# Design review of a minibinder against YcgL domain protein GP5015_1015

The binder covered a mixed surface on the YcgL domain-containing protein GP5015_1015, from unclassified Gammaproteobacteria. Helices and strands there presented a patch of nonpolar side chains, bordered by loops and charged residues. The binder was a helical miniprotein of 89 residues that initially met this surface mainly through helices 2 and 4. Nothing was tested at the bench: all structures and effects on binding were a model's predictions.

Target sequence: MQCFVYKSSKKQDMYIYLVEKDQFDCIPEVLREKFGTPIFALEFEFTEGRTLAKEDPATVRQNLETQGFHLQMPDDLDVAGPIDSKYH

Starting binder: SEERRRELRERAERLAREAEEALRRGDIRRHQEALAQYAMALAGYMSPREAREEVRRLIRRNPELRPYAGLFAAAAGFGILEREERERQ

Here is the predicted structure of the unmutated complex.
Amino acid sequence: MQCFVYKSSKKQDMYIYLVEKDQFDCIPEVLREKFGTPIFALEFEFTEGRTLAKEDPATVRQNLETQGFHLQMPDDLDVAGPIDSKYH
Amino acid sequence: SEERRRELRERAERLAREAEEALRRGDIRRHQEALAQYAMALAGYMSPREAREEVRRLIRRNPELRPYAGLFAAAAGFGILEREERERQ
């Protein structure tokens, strides 16, 4: 799948991943407000074998497929890790 | 303050009911919005550790919410950040 990555204008080290460029409507409005104006950073093809530097690829893929976006939080605020880090 | 904790707890309870109602009527967008606000409200009056445990508990009790785990984590993270920024004032 094609993936589009945006940086937060308000918060350092925070990124949004989308499956459709500039389509932020899938993100709840309250989260869009807290994220701020998104700044397009890069586009890549998210193949099944693709690794990511700081994220679990399986988690990112699941979020993109179920809700249409993935929010990458700074390392010290990653609440998702303990919740679903072990699906193997 | 205890008054603020009560206000946030009551808000979370209303949002949980709103999320259930939205799902029942098939309003998925409102359902997701209410869930995000719910998770953010919990993080506003619980410690980061407590909020993490509460989200885990909610998903274990309600497996149908499992696809929204990423939404919960993101919303809780913003709630923690917002609370910490306010407390630094």

Each round made changes to the template, meaning the best binder design up to that point.

1. With R29F and L71K, the design underperformed the starting template in silico. Binder Arg29 had hydrogen bonded to the backbone of target Asp25, and binder Leu71 had rested against target Pro28. The variant could not be placed reliably, so its contacts were unknown. Either losing a hydrogen bond donor or putting a charge at a nonpolar contact could have been responsible.

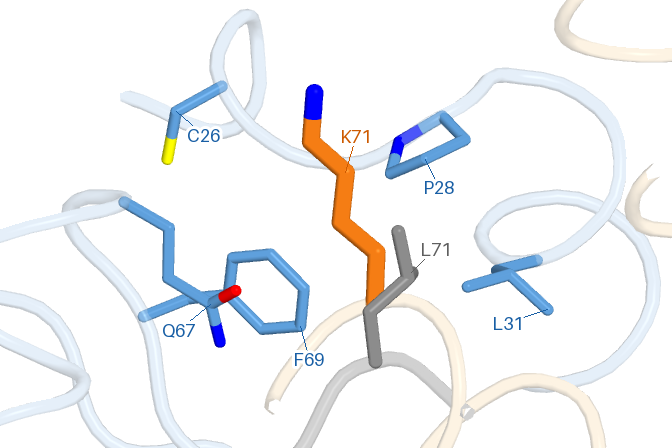
L71K near target Pro28, Leu31 and Phe69, with the old side chain gray, the new one orange and target residues blue. The close-ups each come from a single predicted structure, whose polar contacts are dashed; a bond that most other predictions lack is treated as absent in the text.

2. A74M outperformed the template in silico and was carried forward. In helix 4, binder Ala74 had reached only target Leu71, whereas methionine lay across target Asn63, Phe69, His70 and Leu71. Binder Leu71 also gained target Gln67 and Phe69, and the backbone hydrogen bond from binder Pro67 moved from target Thr66 to Gln67. The long, flexible side chain probably filled space over the target strand that alanine had left empty.

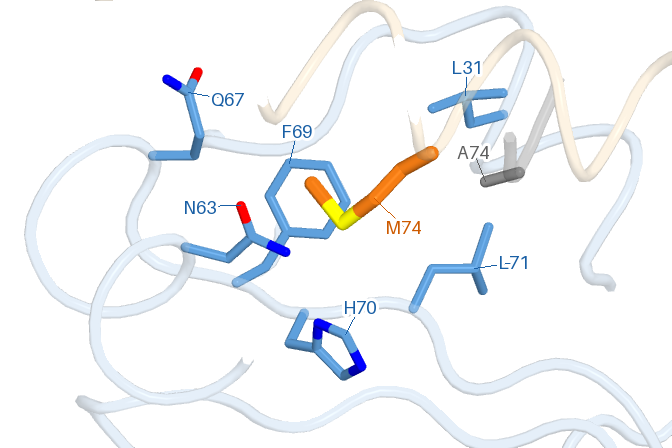
A74M with target Asn63, Phe69, His70 and Leu71.

3. The pair R29K and P67K underperformed in silico. Binder Lys29 hydrogen bonded to the backbone of target Asp25, which arginine had only grazed in this template, but sat near the like charge of target Arg32. Binder Lys67 lost the backbone hydrogen bond to target Gln67, and binder Leu71 left target Gln67 and Phe69. Proline's rigidity may have helped to position the loop and the following helix.

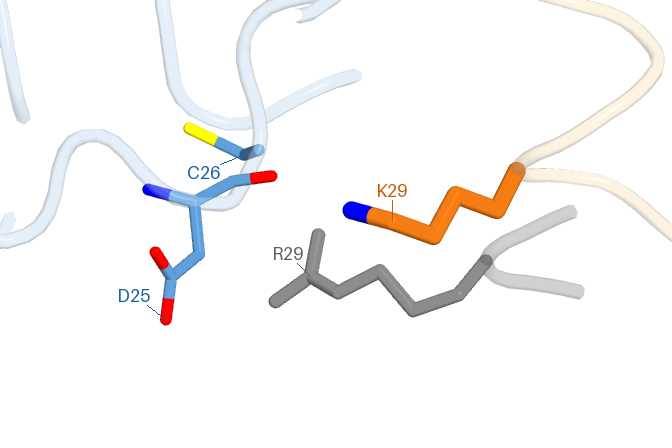
R29K beside target Asp25 and Cys26.

4. Combining A75G with F78L gave a design that underperformed badly in silico. Binder Ala75 had touched target Leu31, while Phe78 had nestled among target Lys11, Met14, Leu31, Lys34, Phe35, Leu71 and Met73. No dependable complex emerged for the variant. Both changes removed nonpolar bulk, and glycine may also have loosened helix 4, but this round could not apportion the loss.

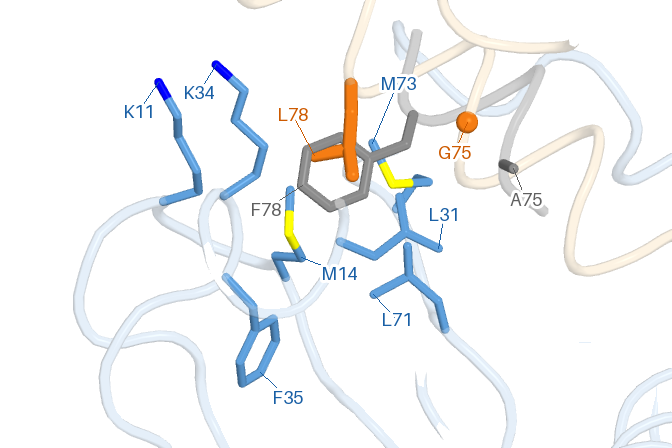
F78L and A75G among target Met14, Leu31, Lys34, Phe35 and Leu71.

5. M40Y, V55R and G77A together underperformed the template in silico. Binder Met40 had contacted target Val30 and Lys34, and tyrosine kept only Val30. Binder Ala77 made fuller contact with target Met73 than glycine had, while position 55 had no lasting contact before or after. A poor fit of the rigid ring against the target helix was plausible, though an effect of the other changes could not be excluded.

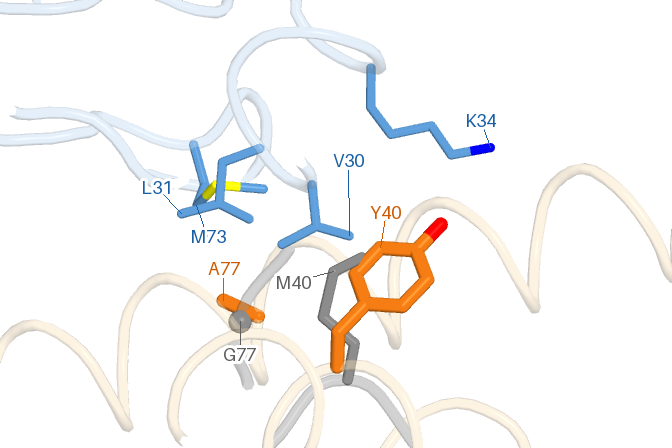
M40Y and G77A with target Val30, Leu31, Lys34 and Met73.

6. A variant carrying Q37I, F78Y and E85D underperformed by a wide margin in silico. In the template, Gln37 lay against target Val30, Phe78 occupied the nonpolar patch, and Glu85 formed a salt bridge with target Lys11. The variant's placement was too uncertain to interpret. Burying a tyrosine hydroxyl or shortening the acid that reached Lys11 could each have been costly, as could the β-branched isoleucine in helix 2.

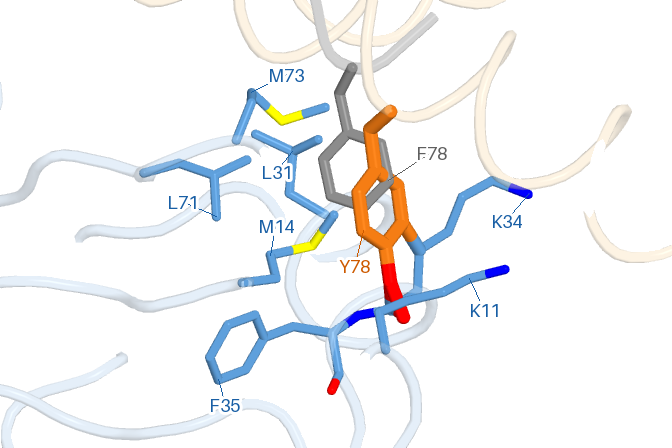
F78Y among target Lys11, Met14, Leu31, Lys34 and Met73.

7. R29V with E82Q strongly underperformed in silico. Binder Arg29 had only brushed target Asp25, but Glu82 had formed salt bridges with target Lys11 and Lys34. The variant had no trustworthy bound arrangement. Neutralizing an acid between those lysines seemed the likelier cause, although valine, a weaker helix former than arginine, may have contributed.

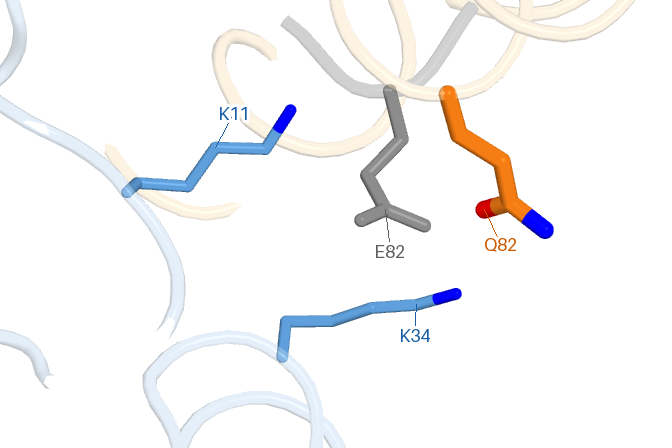
E82Q with target Lys11 and Lys34.

8. The design with M40L and F78L outperformed the template in silico and replaced it. Binder Leu40 kept the contacts with target Val30 and Lys34. Binder Leu78 covered less than phenylalanine had, retaining target Met14, Lys34 and Leu71, and binder Ala36 regained a contact with target Leu31 lost in round 2. The compact leucines may have let the helices settle more closely. Since F78L also featured in round 4, that loss probably reflected A75G or a need for Leu40 alongside Leu78.

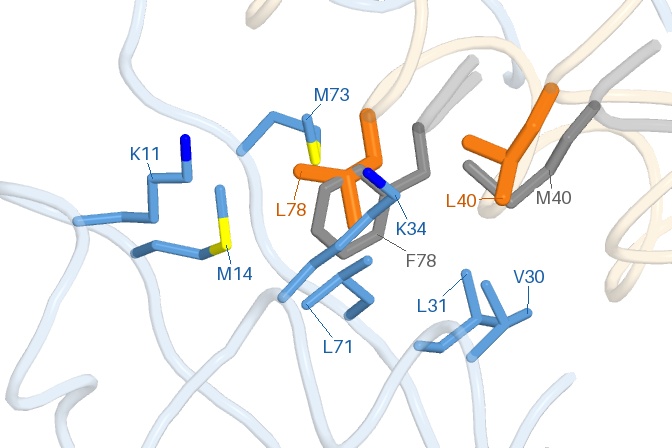
F78L and M40L with target Met14, Val30, Lys34 and Leu71.

9. E33Q and G77R outperformed in silico, and both were kept. Binder Gln33 preserved the hydrogen bonds to the backbone of target Glu29 and Val30, while its packing moved from Pro28 and Glu29 to Val30. Binder Arg77 lay against target Met73, which glycine had scarcely reached. Removing a negative charge beside Glu29 may have helped, as may replacing a helical glycine with a long side chain.

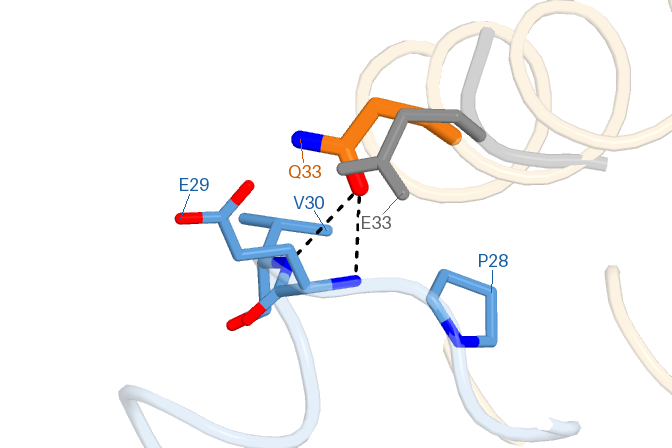
E33Q beside target Pro28, Glu29 and Val30.

10. On its own, E64R roughly matched the template in silico and was not adopted. This binder loop position made no persistent target contact as either glutamate or arginine, consistent with the charge reversal mattering little.

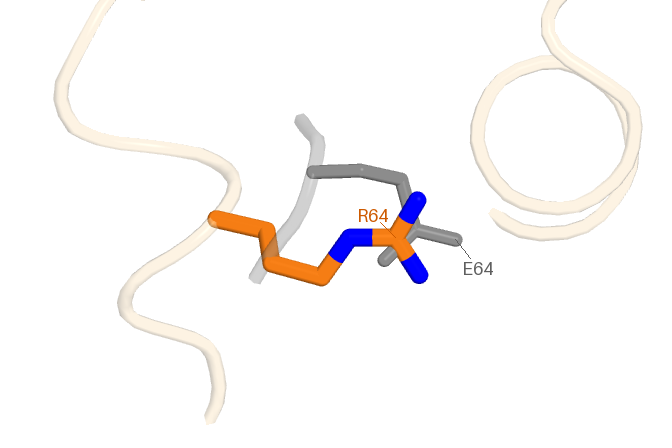
E64R, with no target residue near enough to be drawn.

11. L15A plus E84L outperformed in silico and became the template. Binder position 15, in helix 1, stayed out of contact, while Leu84 made a glancing contact with target Leu77 that glutamate had lacked. Target Leu31 gained binder Leu40 and lost binder Ala75, and binder Leu71 parted from target Gln67. These small exchanges did not clearly explain the gain.

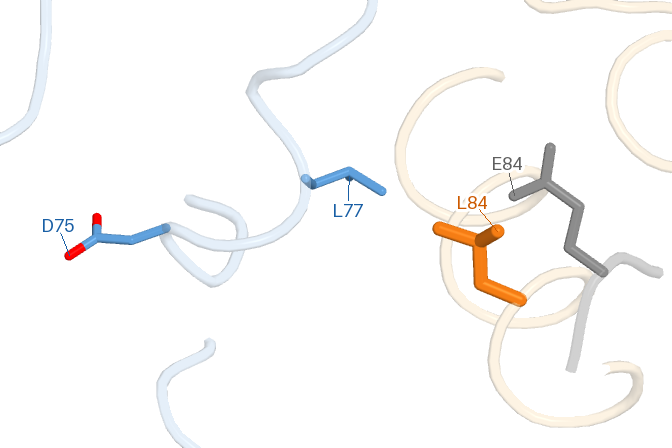
E84L near target Asp75 and Leu77.

12. The single change L40F underperformed heavily in silico. Binder Phe40 still met target Val30 and Lys34 but lost Leu31. Further along helix 2, Gln33 lost its hydrogen bonds to the backbone of target Glu29 and Val30 and moved against Pro28, while binder Leu78 picked up target Leu31. The ring was probably too bulky here, disturbing how helix 2 sat on the target.

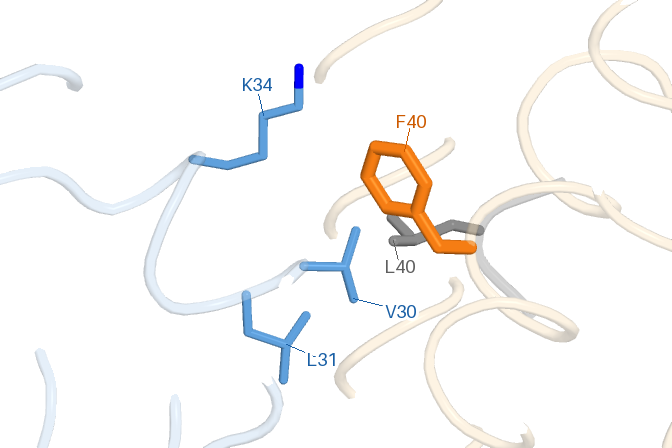
L40F with target Val30, Leu31 and Lys34.

13. R52Y and A73D left the design about level with the template in silico, and neither was retained. Binder Arg52 and Ala73 had no stable target contacts in this template, whereas Tyr52 and Asp73 both touched target Pro82 and Ile83. Added contact near the target's C-terminus thus brought no evident benefit, perhaps because that segment was flexible.

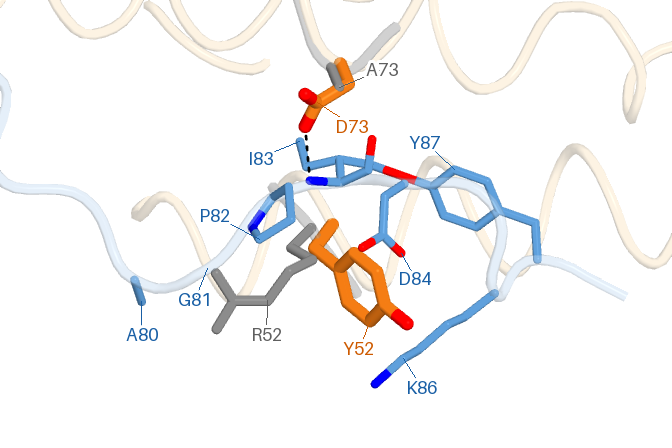
R52Y and A73D near target Ala80, Pro82, Ile83 and Tyr87.

14. With V55Y and R66A, the design performed much like the template in silico, so the template stood. Neither binder position engaged the target steadily before or after. Contacts appeared elsewhere, from binder Arg52 to target Lys86, binder Leu71 to target Gln67 and binder Ala75 to target Leu31, without a net advantage.

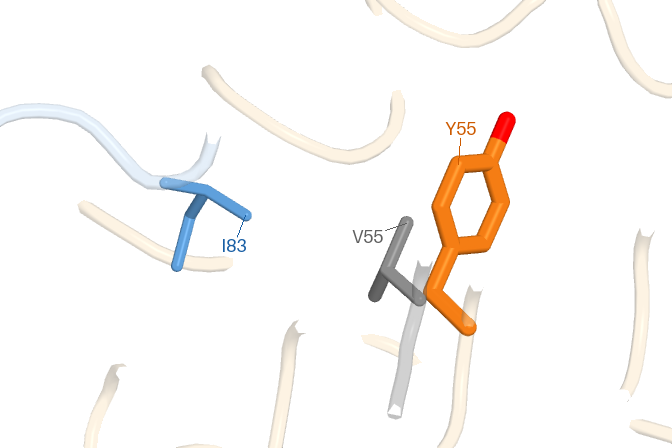
V55Y near target Ile83.

15. Q33E together with G70E underperformed sharply in silico. Binder Glu33 kept the backbone hydrogen bonds but shifted from target Val30 back to Pro28 and Glu29. Binder Glu70 pressed against target Asn63, which glycine had only skimmed. Binder Gln37 lost target Val30, Leu40 lost target Leu31, and Pro67 lost its hydrogen bond to target Gln67. Repulsion from Glu29 would have agreed with round 9, but crowding at position 70 was also possible.

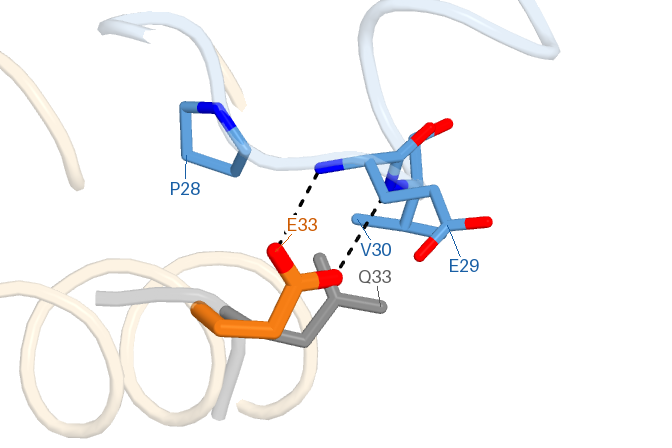
Q33E beside target Pro28, Glu29 and Val30.

16. The combination of L71A, I80K and L81E greatly underperformed in silico. Binder Leu71 had spanned target Pro28 and Phe69, Ile80 had lightly touched target Leu77, and Leu81 had covered target Met73, Pro74 and Leu77. The variant could not be positioned with any certainty. Truncating one leucine and making the other an acid probably stripped nonpolar contact from both ends of helix 4's binding face.

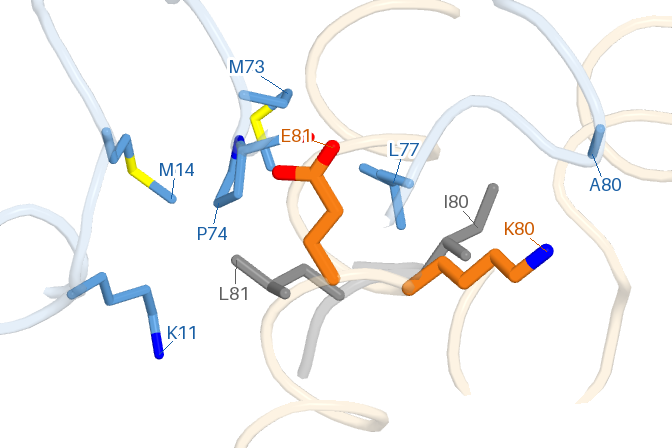
L81E and I80K, laid onto the template's pose, near target Met73, Pro74 and Leu77.

17. L23R, E64R and L65Y jointly outperformed in silico and were carried forward. None of these binder positions, in helix 1 and a loop, had sustained target contact before or after, so the interface offered no explanation. E64R alone had been neutral on an earlier template, which pointed tentatively to the other changes or the combination, perhaps acting through the binder's own fold.

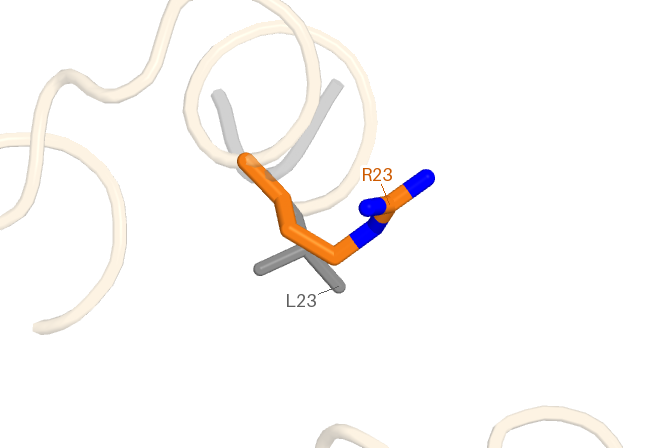
L23R, with no target residue within drawing distance.

18. Applied to the updated template, L40F underperformed in silico. The binder shifted on the target, and Phe40 kept target Val30 and Lys34 while losing Leu31. As in round 12, binder Gln33 gave up its backbone hydrogen bonds and its packing against target Val30. The repeat supported the inference that an aromatic ring here displaced helix 2.

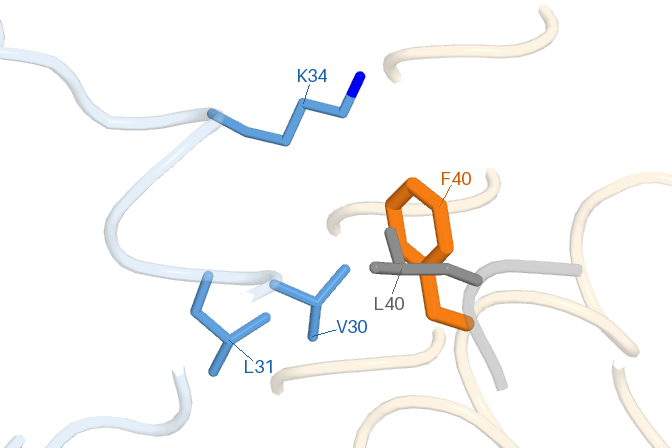
L40F alongside target Val30, Leu31 and Lys34.

The best design came from round 17 and far outperformed the starting binder in silico, with a well-defined predicted interface. It carried L15A, L23R, E33Q, M40L, E64R, L65Y, A74M, G77R, F78L and E84L.

Final binder: SEERRRELRERAERAAREAEEARRRGDIRRHQQALAQYALALAGYMSPREAREEVRRLIRRNPRYRPYAGLFAMAARLGILERLERERQ

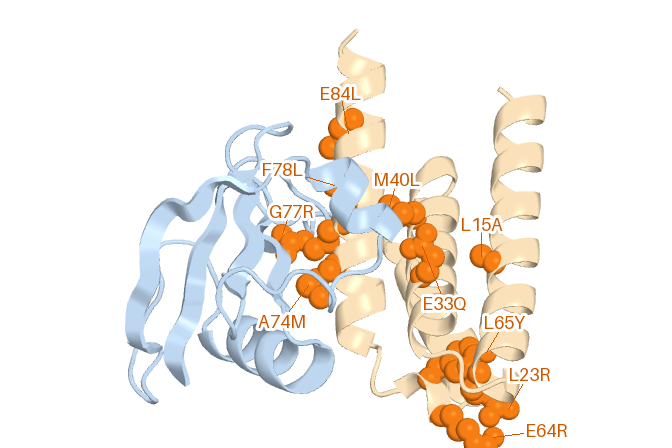
The whole final complex, with the target pale blue, the binder pale orange and side chains that differ from the start as orange spheres.

The predictions favored a nonpolar face on binder helix 4. Met74, the only gain traced to a single change, supplied a long, flexible side chain across target Phe69, His70 and Leu71. Around it, binder Leu71 met target Pro28 and Phe69, Leu78 met target Met14, Leu71 and Met73, and Leu81 met target Met73, Pro74 and Leu77. Binder Arg77 also leaned on Met73. At the edge of this patch, the favored designs kept glutamates at binder positions 82 and 85, both pairing with target Lys11 and Glu82 also with Lys34.

On helix 2, the predictions favored a medium-sized aliphatic residue, Leu40, against target Val30, Leu31 and Lys34, with neutral Gln33 hydrogen bonding to the backbone of target Glu29 and Val30. Binder Ala36 and Gln37 completed that face, while Arg29 and the loop residue Pro67 added hydrogen bonds to target Asp25 and Gln67, respectively.

The clearest thing to avoid was an aromatic ring at binder position 40. On the weaker evidence of combined changes, the predictions also disfavored replacing Arg29 or Pro67, shrinking or charging Leu71, charging Leu81, neutralizing Glu82 and shortening Glu85, as well as placing glutamate at 70, glycine at 75 or tyrosine at 78. Extra contact with the target's C-terminal segment brought no predicted gain.